Side chains at an antibody interface with a Campylobacter XRE family regulator

Let's begin with a phenylalanine. It sits on a helix of our target, an XRE family transcriptional regulator from Campylobacter, and loops from both chains of an antibody Fv gather around it. Every structure and binding outcome here is computed, not measured.

The target sequence is: MAEEKENIVKKVCKELNITQRQLSEMLEIPESTIARWKSGDLPRLTELFLKTMLENIELKRKLETIKKAHKIISEL

Our starting Fv is: VH: QVQLVQSGAEVKKPGSSVKVSCKASGYTFSKSPISWVRQAPGQGLEYLGIIMPIIDNANYNEKFKGRVTITADKSTSTAYMELSSLRSEDTAVYYCARFGVNEEVGDYMIDVWGQGTMVTVSS VL: DVVMTQSPLSLPVTLGQPASISCRSSQSLLDSNGYNDLYWFQQRPGQSPRRLIYKASNRDSGVPDRFSGSGSGTDFTLKISRVEAEDVGVYYCMQSLDFLLTFGQGTKLEIK

Modelled complex:
Amino acid sequence: MAEEKENIVKKVCKELNITQRQLSEMLEIPESTIARWKSGDLPRLTELFLKTMLENIELKRKLETIKKAHKIISEL
Amino acid sequence: QVQLVQSGAEVKKPGSSVKVSCKASGYTFSKSPISWVRQAPGQGLEYLGIIMPIIDNANYNEKFKGRVTITADKSTSTAYMELSSLRSEDTAVYYCARFGVNEEVGDYMIDVWGQGTMVTVSS
Amino acid sequence: DVVMTQSPLSLPVTLGQPASISCRSSQSLLDSNGYNDLYWFQQRPGQSPRRLIYKASNRDSGVPDRFSGSGSGTDFTLKISRVEAEDVGVYYCMQSLDFLLTFGQGTKLEIK
């Protein structure tokens, strides 16, 4: 399957290159709550919040790549 | 302990803009979305939009798209709502409200409201 | 857009008698975890809204036990078992599906 139902908590941690504990600290949410989300107890607003974060991280990376390419081209 | 304190009442002329502030305390500002809601005199509650400060992402009620701008300043823990091209129909009390995570249910929900900011639009 | 419809819009009640307020949503508010994205707020004259009930049936801290919420899916009810003078105000149901808030029209509770 092109899009497996990978847990969104795992995706966010992977994309940010952080641990679950670091995510807990970043969001000020207890690790036990993060663990519940990771185990599949993923409420609707929480899922949307984390998906929005992930999408934003991906967009920022694409913009940085474009900025770097533009800078290199402009210096030629 | 969580508090949202809003700026004071404003009187504006039609066609002008108003910017209402909402200063947060008692929690880490960036972790929680903040929404904006208004209430015209004698009327019900109407949603304007929301900001997620952690990613600086705002979304708006389509009714107000193009007239409303919601921003956040993490350094001062303050959210802002600016409404432009004011009309008499925009006379209302404007509220900010926070989405916090309730640990018992493990989800985001509105848990704290600001005190409200009266904005009066009159010629 | 989720439309929230309250009834009644005006609710005169004799002190000590029960009150019941209905809220209907245009789509189901039930999530996959069994929670309903439905909230009840009380707004006393001149004040900000105060949360009474969260996730349809959970009473908020400091809310008297005479307040109870019930319902699931599209139909929800707020009950006050014995109305007291301090209960005067407007009651709103609200949903926050996808962080997009919509409110019922409000129910004005008054003492006869």

Numbering runs sequentially along each chain. Antibody residues carry VH or VL, and unprefixed residues belong to the target. Our phenylalanine is F49, which forms a hydrophobic patch with L45 and L48. Nearby are the polar R44 and T46, and the helix continues through T52, M53 and N56. Each mutant is made from the best design so far, which we call the baseline, and compared with it.

1. The predicted outcome of VH Y108V for engagement of the target is a loss. In the baseline, this CDR-H3 tyrosine lies against L45, T46 and F49. With valine, the complex cannot be placed reliably, so we have no new contacts to read. A short side chain that branches close to the backbone may be unable to fill the space. We keep tyrosine.

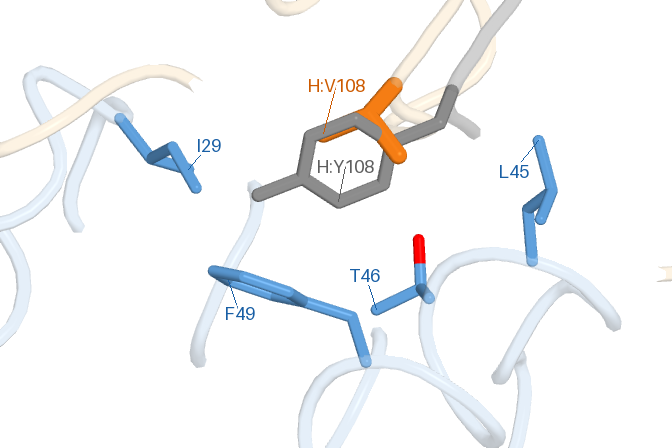
VH Y108V beside I29, L45, T46 and F49, with the old side chain gray, the new one orange and target residues blue. Only one of the repeated predictions is pictured each time, with dashes for its possible hydrogen bonds; some don't hold up in repeat predictions, and the text doesn't count them.

2. Against the target, the VH D107L form is predicted to perform far worse than the baseline. The aspartate, also in CDR-H3, touches P43 and L45 and hydrogen bonds to both the backbone and side chain of T46. The mutant yields no trustworthy pose. Leucine is similar in shape, but its side chain cannot make those bonds, which probably accounts for the loss.

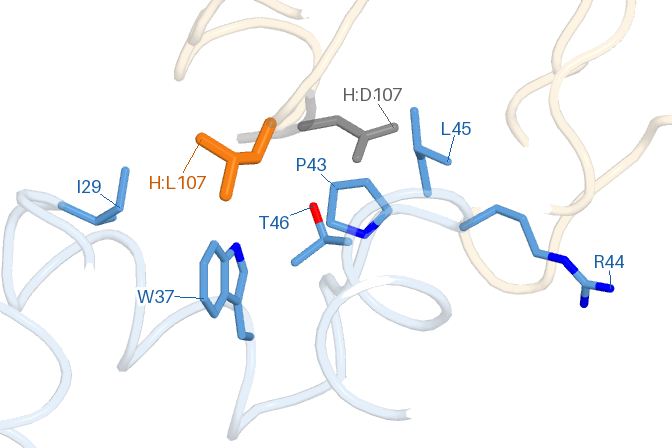
VH D107L with target residues I29, W37, P43, R44, L45 and T46.

3. The VL D98Y mutant shows much poorer predicted binding. This CDR-L3 aspartate forms a salt bridge with R44 and rests against L48. Where tyrosine would sit is uncertain, but it removes the negative charge and adds a bulky ring, and either could be costly. The starting design remains our baseline.

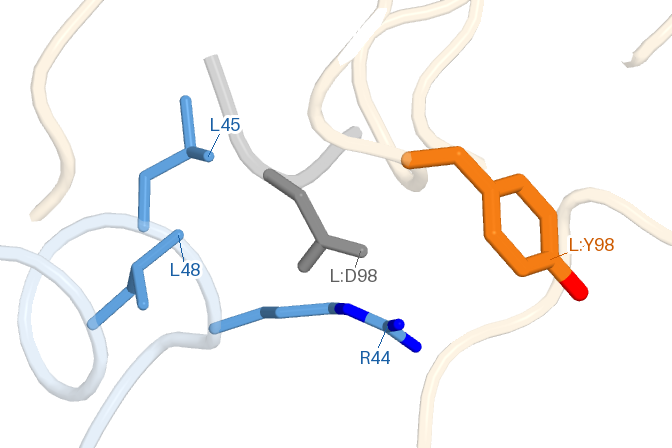
VL D98Y laid onto the earlier design's pose, with R44, L45 and L48.

4. For VH G106P, we examine computed binding and find a gain over the baseline. Glycine here in CDR-H3 makes a backbone hydrogen bond to W37. Proline keeps it and adds packing against R36. Elsewhere, VH E103 gains a hydrogen bond to S32, VL D31 meets R44, and VL S96 meets L45. Because proline restricts the backbone, it may hold the loop in a suitable shape. We carry this change forward.

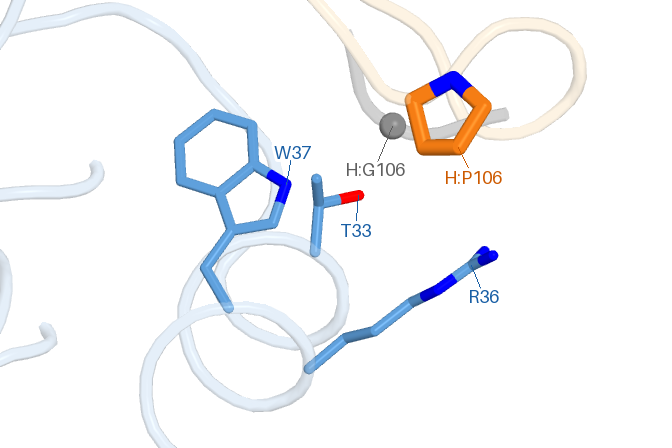
VH G106P with target residues T33, R36 and W37.

5. Relative to the baseline, VL D31S strengthens the modelled association with the target. The CDR-L1 aspartate lies against R44, whereas serine only grazes it. VL N33 gains a hydrogen bond to D41, and VH T28 trades a backbone hydrogen bond with E28 for packing. Meanwhile, VH K31 loses its bond to the E25 backbone, and VH V101 leaves W37. These mixed shifts don't clearly explain the gain. Serine joins the baseline.

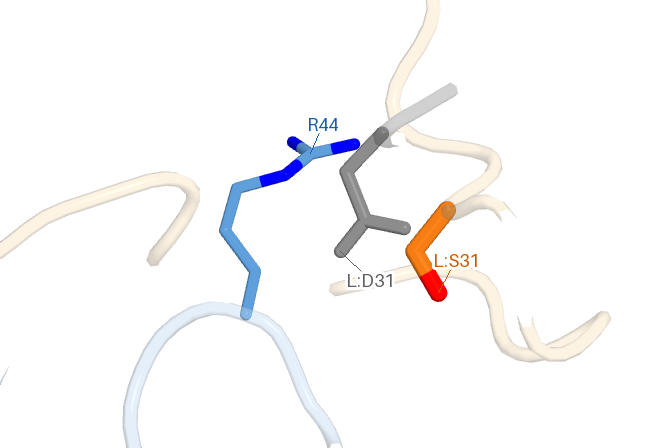
VL D31S next to the target's R44.

6. For VL F99I, the expected outcome is a loss of engagement. The CDR-L3 phenylalanine spans L45, L48 and F49, while isoleucine reaches only L48. VL Y35 picks up a hydrogen bond to R36, apparently without making up the difference. Both side chains are hydrophobic, so the breadth of the ring is probably what counts. Phenylalanine stays.

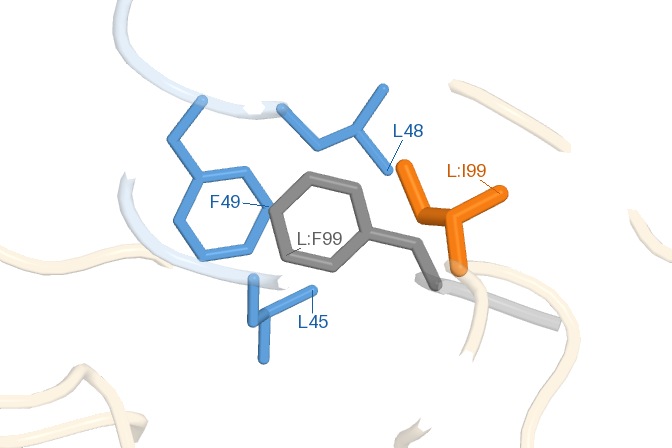
VL F99I with target residues L45, L48 and F49.

7. The VH Y108V form, now made in a baseline carrying VH G106P and VL D31S, is predicted to perform far worse than that baseline. Tyrosine here contacts T46 and F49, and valine again leaves us without a dependable structure. The intervening changes do not seem to make room for so short a replacement, and we retain tyrosine.

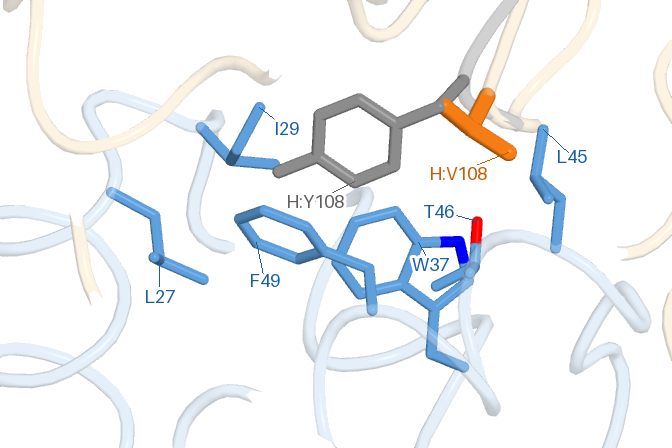
VH Y108V laid onto the earlier design's pose, with L27, I29, W37, L45, T46 and F49.

8. The VL D37Q mutant shows far poorer computed binding. This CDR-L1 aspartate hardly reaches R44, and glutamine actually settles against it. VL N33 switches its hydrogen bond from D41 to the L42 backbone, and VH I55 loses a backbone hydrogen bond to K60. Notice that closer contact need not help: a negative charge can attract arginine across a gap, and that may be worth more than neutral packing. Aspartate stays.

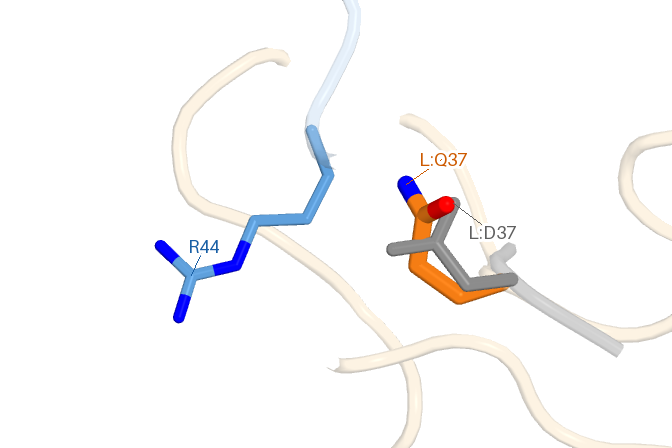
VL D37Q next to the target's R44.

9. When we examine predicted binding for VH P33F, the result is parity with the baseline. Proline and phenylalanine both meet F49 from CDR-H1. VH I55 gains contact with F49 but gives up N56 and its backbone bond to K60, while VH M52 comes away from T52. The larger ring seems simply to redistribute the packing, and we continue with proline.

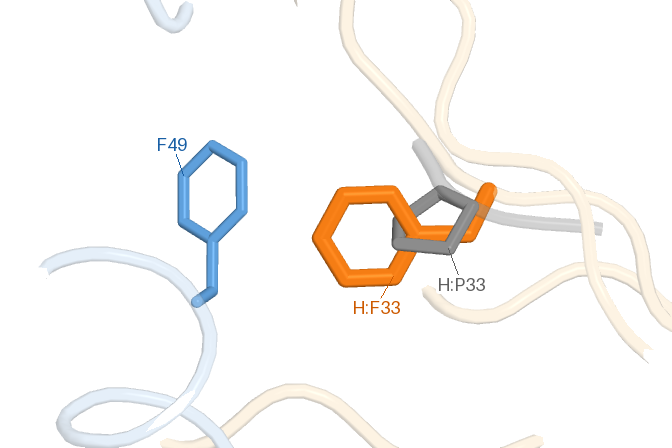
VH P33F next to the target's F49.

10. Relative to the baseline, VH Y108L leaves the modelled association essentially unaltered. Tyrosine contacts T46 and F49. Leucine keeps F49, adds L45 and makes a backbone hydrogen bond to T46, although VL N33 loses its bond to D41. Set beside valine, this suggests that the position needs hydrophobic reach and can do without an aromatic ring or hydroxyl. The baseline keeps tyrosine.

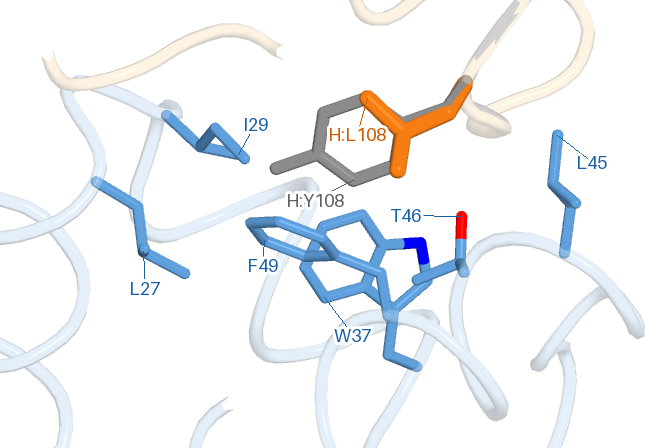
VH Y108L with target residues L27, I29, W37, L45, T46 and F49.

11. The predicted outcome of VH I55S is a large loss of engagement. From CDR-H2, isoleucine covers T52, M53 and N56 and makes a backbone hydrogen bond to K60. Serine retains only N56. New contacts from VH Y108 to L45 and VL L97 to R44 do not compensate. This stretch of helix likely needs more nonpolar surface than serine offers, so the change is left behind.

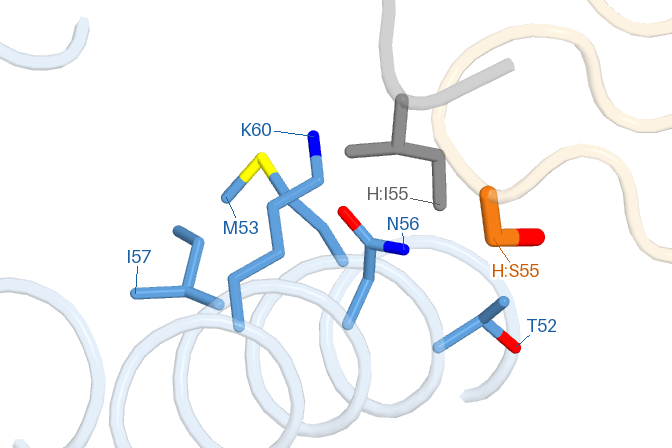
VH I55S with target residues T52, M53, N56, I57 and K60.

12. Against the target, the VH K31A form is expected to perform better than the baseline. Alanine in CDR-H1 touches L27 and E28, just as lysine does. VH T28 regains its backbone bond to E28, and VH V101 returns to W37. VL N33 swaps D41 for the L42 backbone, and VH I55 loses its bond to K60. Trimming a long, flexible side chain may let the neighbouring loops settle. This mutant becomes the baseline.

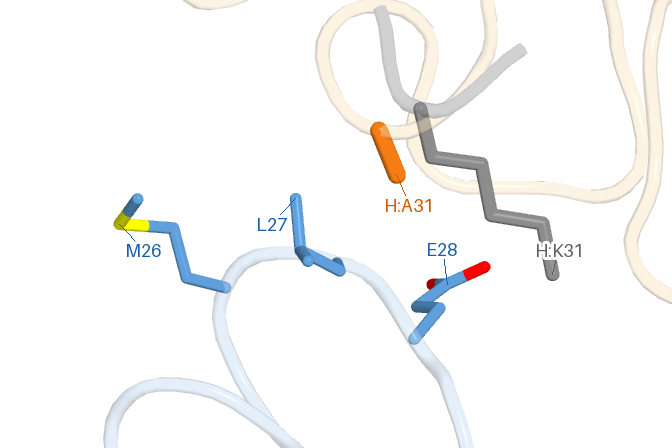
VH K31A with target residues M26, L27 and E28.

13. The VH P106N mutant shows much poorer modelled binding. By now, this CDR-H3 proline nestles against R36, W37 and D41, with its backbone still bonded to W37. Asparagine gives no reliable arrangement to inspect. Perhaps the turn accommodates tiny glycine or compact proline more readily than a projecting polar side chain. We keep proline.

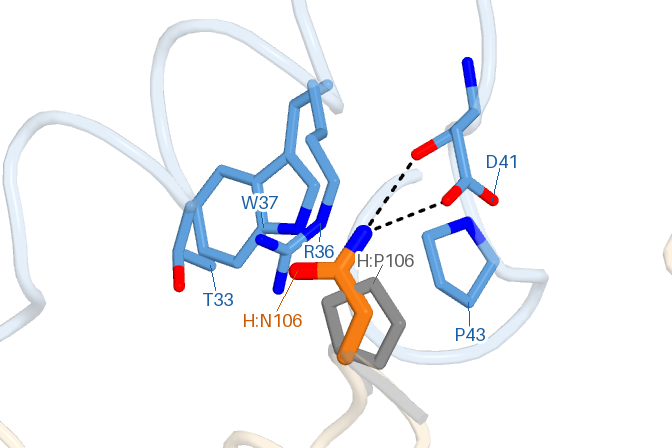
VH P106N with target residues T33, R36, W37, D41 and P43.

14. Examining computed binding for VH I54P, we find it about level with the baseline. Isoleucine in CDR-H2 contacts M26 and F49, while proline contacts L27 and F49. VH I55 moves onto F49 as VH P33 and VH M52 leave it, and VH M52 also loses T52. The patch seems to accept more than one nonpolar arrangement. Isoleucine remains.

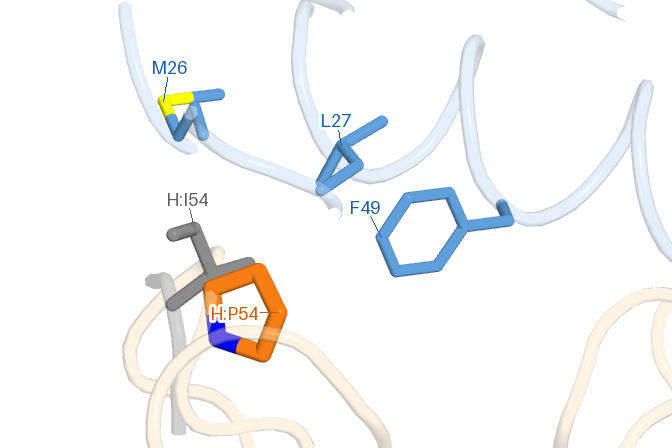
VH I54P with target residues M26, L27 and F49.

15. Relative to the baseline, VH I55V makes little difference to the predicted association. Valine keeps M53 and N56 and exchanges T52 for I57, while VH N57 gains contact with N56. VL N33 loses its bond to the L42 backbone, and VL Y35 lets go of D41 and P43. Unlike serine, valine preserves a branched nonpolar surface, which may be why it is tolerated. The baseline stands.

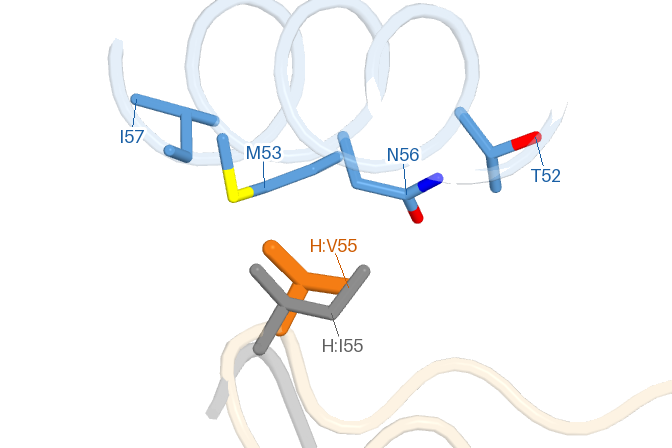
VH I55V with target residues T52, M53, N56 and I57.

Our best design, then, is mutant 12, which carries VH K31A/G106P and VL D31S. It is predicted to bind far better than the start, with moderate confidence in the modelled interface.

Its sequence is: VH: QVQLVQSGAEVKKPGSSVKVSCKASGYTFSASPISWVRQAPGQGLEYLGIIMPIIDNANYNEKFKGRVTITADKSTSTAYMELSSLRSEDTAVYYCARFGVNEEVPDYMIDVWGQGTMVTVSS VL: DVVMTQSPLSLPVTLGQPASISCRSSQSLLSSNGYNDLYWFQQRPGQSPRRLIYKASNRDSGVPDRFSGSGSGTDFTLKISRVEAEDVGVYYCMQSLDFLLTFGQGTKLEIK

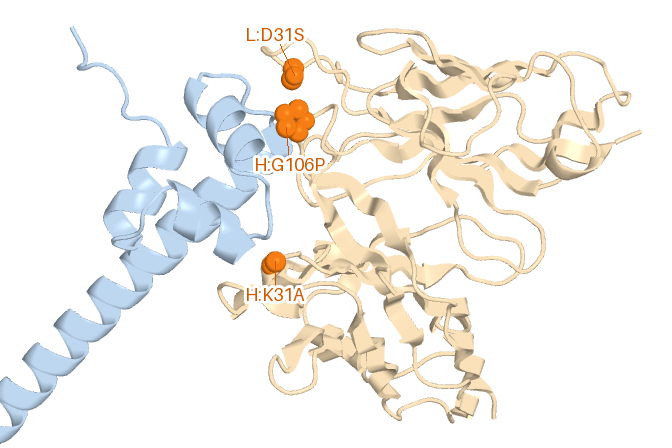
The whole final complex, with the target pale blue, the Fv pale orange, and the side chains of VH K31A/G106P and VL D31S as orange spheres.

So what does this target want from a binder? The predictions favor broad hydrophobic cover around L45, L48 and F49, with phenylalanine at VL 99 and tyrosine or leucine at VH 108. Farther along the helix, they favor isoleucine or valine at VH 55. VH 33 and VH 54 each tolerate the nonpolar alternative tried.

Beside that patch, they favor aspartate at VH 107, where it hydrogen bonds to T46, and at VL 37 and VL 98, near R44. Neither VL aspartate makes a clear contact in the final model, so any contribution there may come from charge at a distance. They also favor proline at VH 106, against R36 and W37, and small residues at VH 31 and VL 31, alanine and serine respectively.

On the same computed evidence, the changes to avoid are replacing the aspartates at VH 107, VL 37 or VL 98 with larger neutral residues, shortening VH 108 to valine, trading the VL 99 ring for isoleucine, and putting polar side chains such as serine at VH 55 or asparagine at VH 106.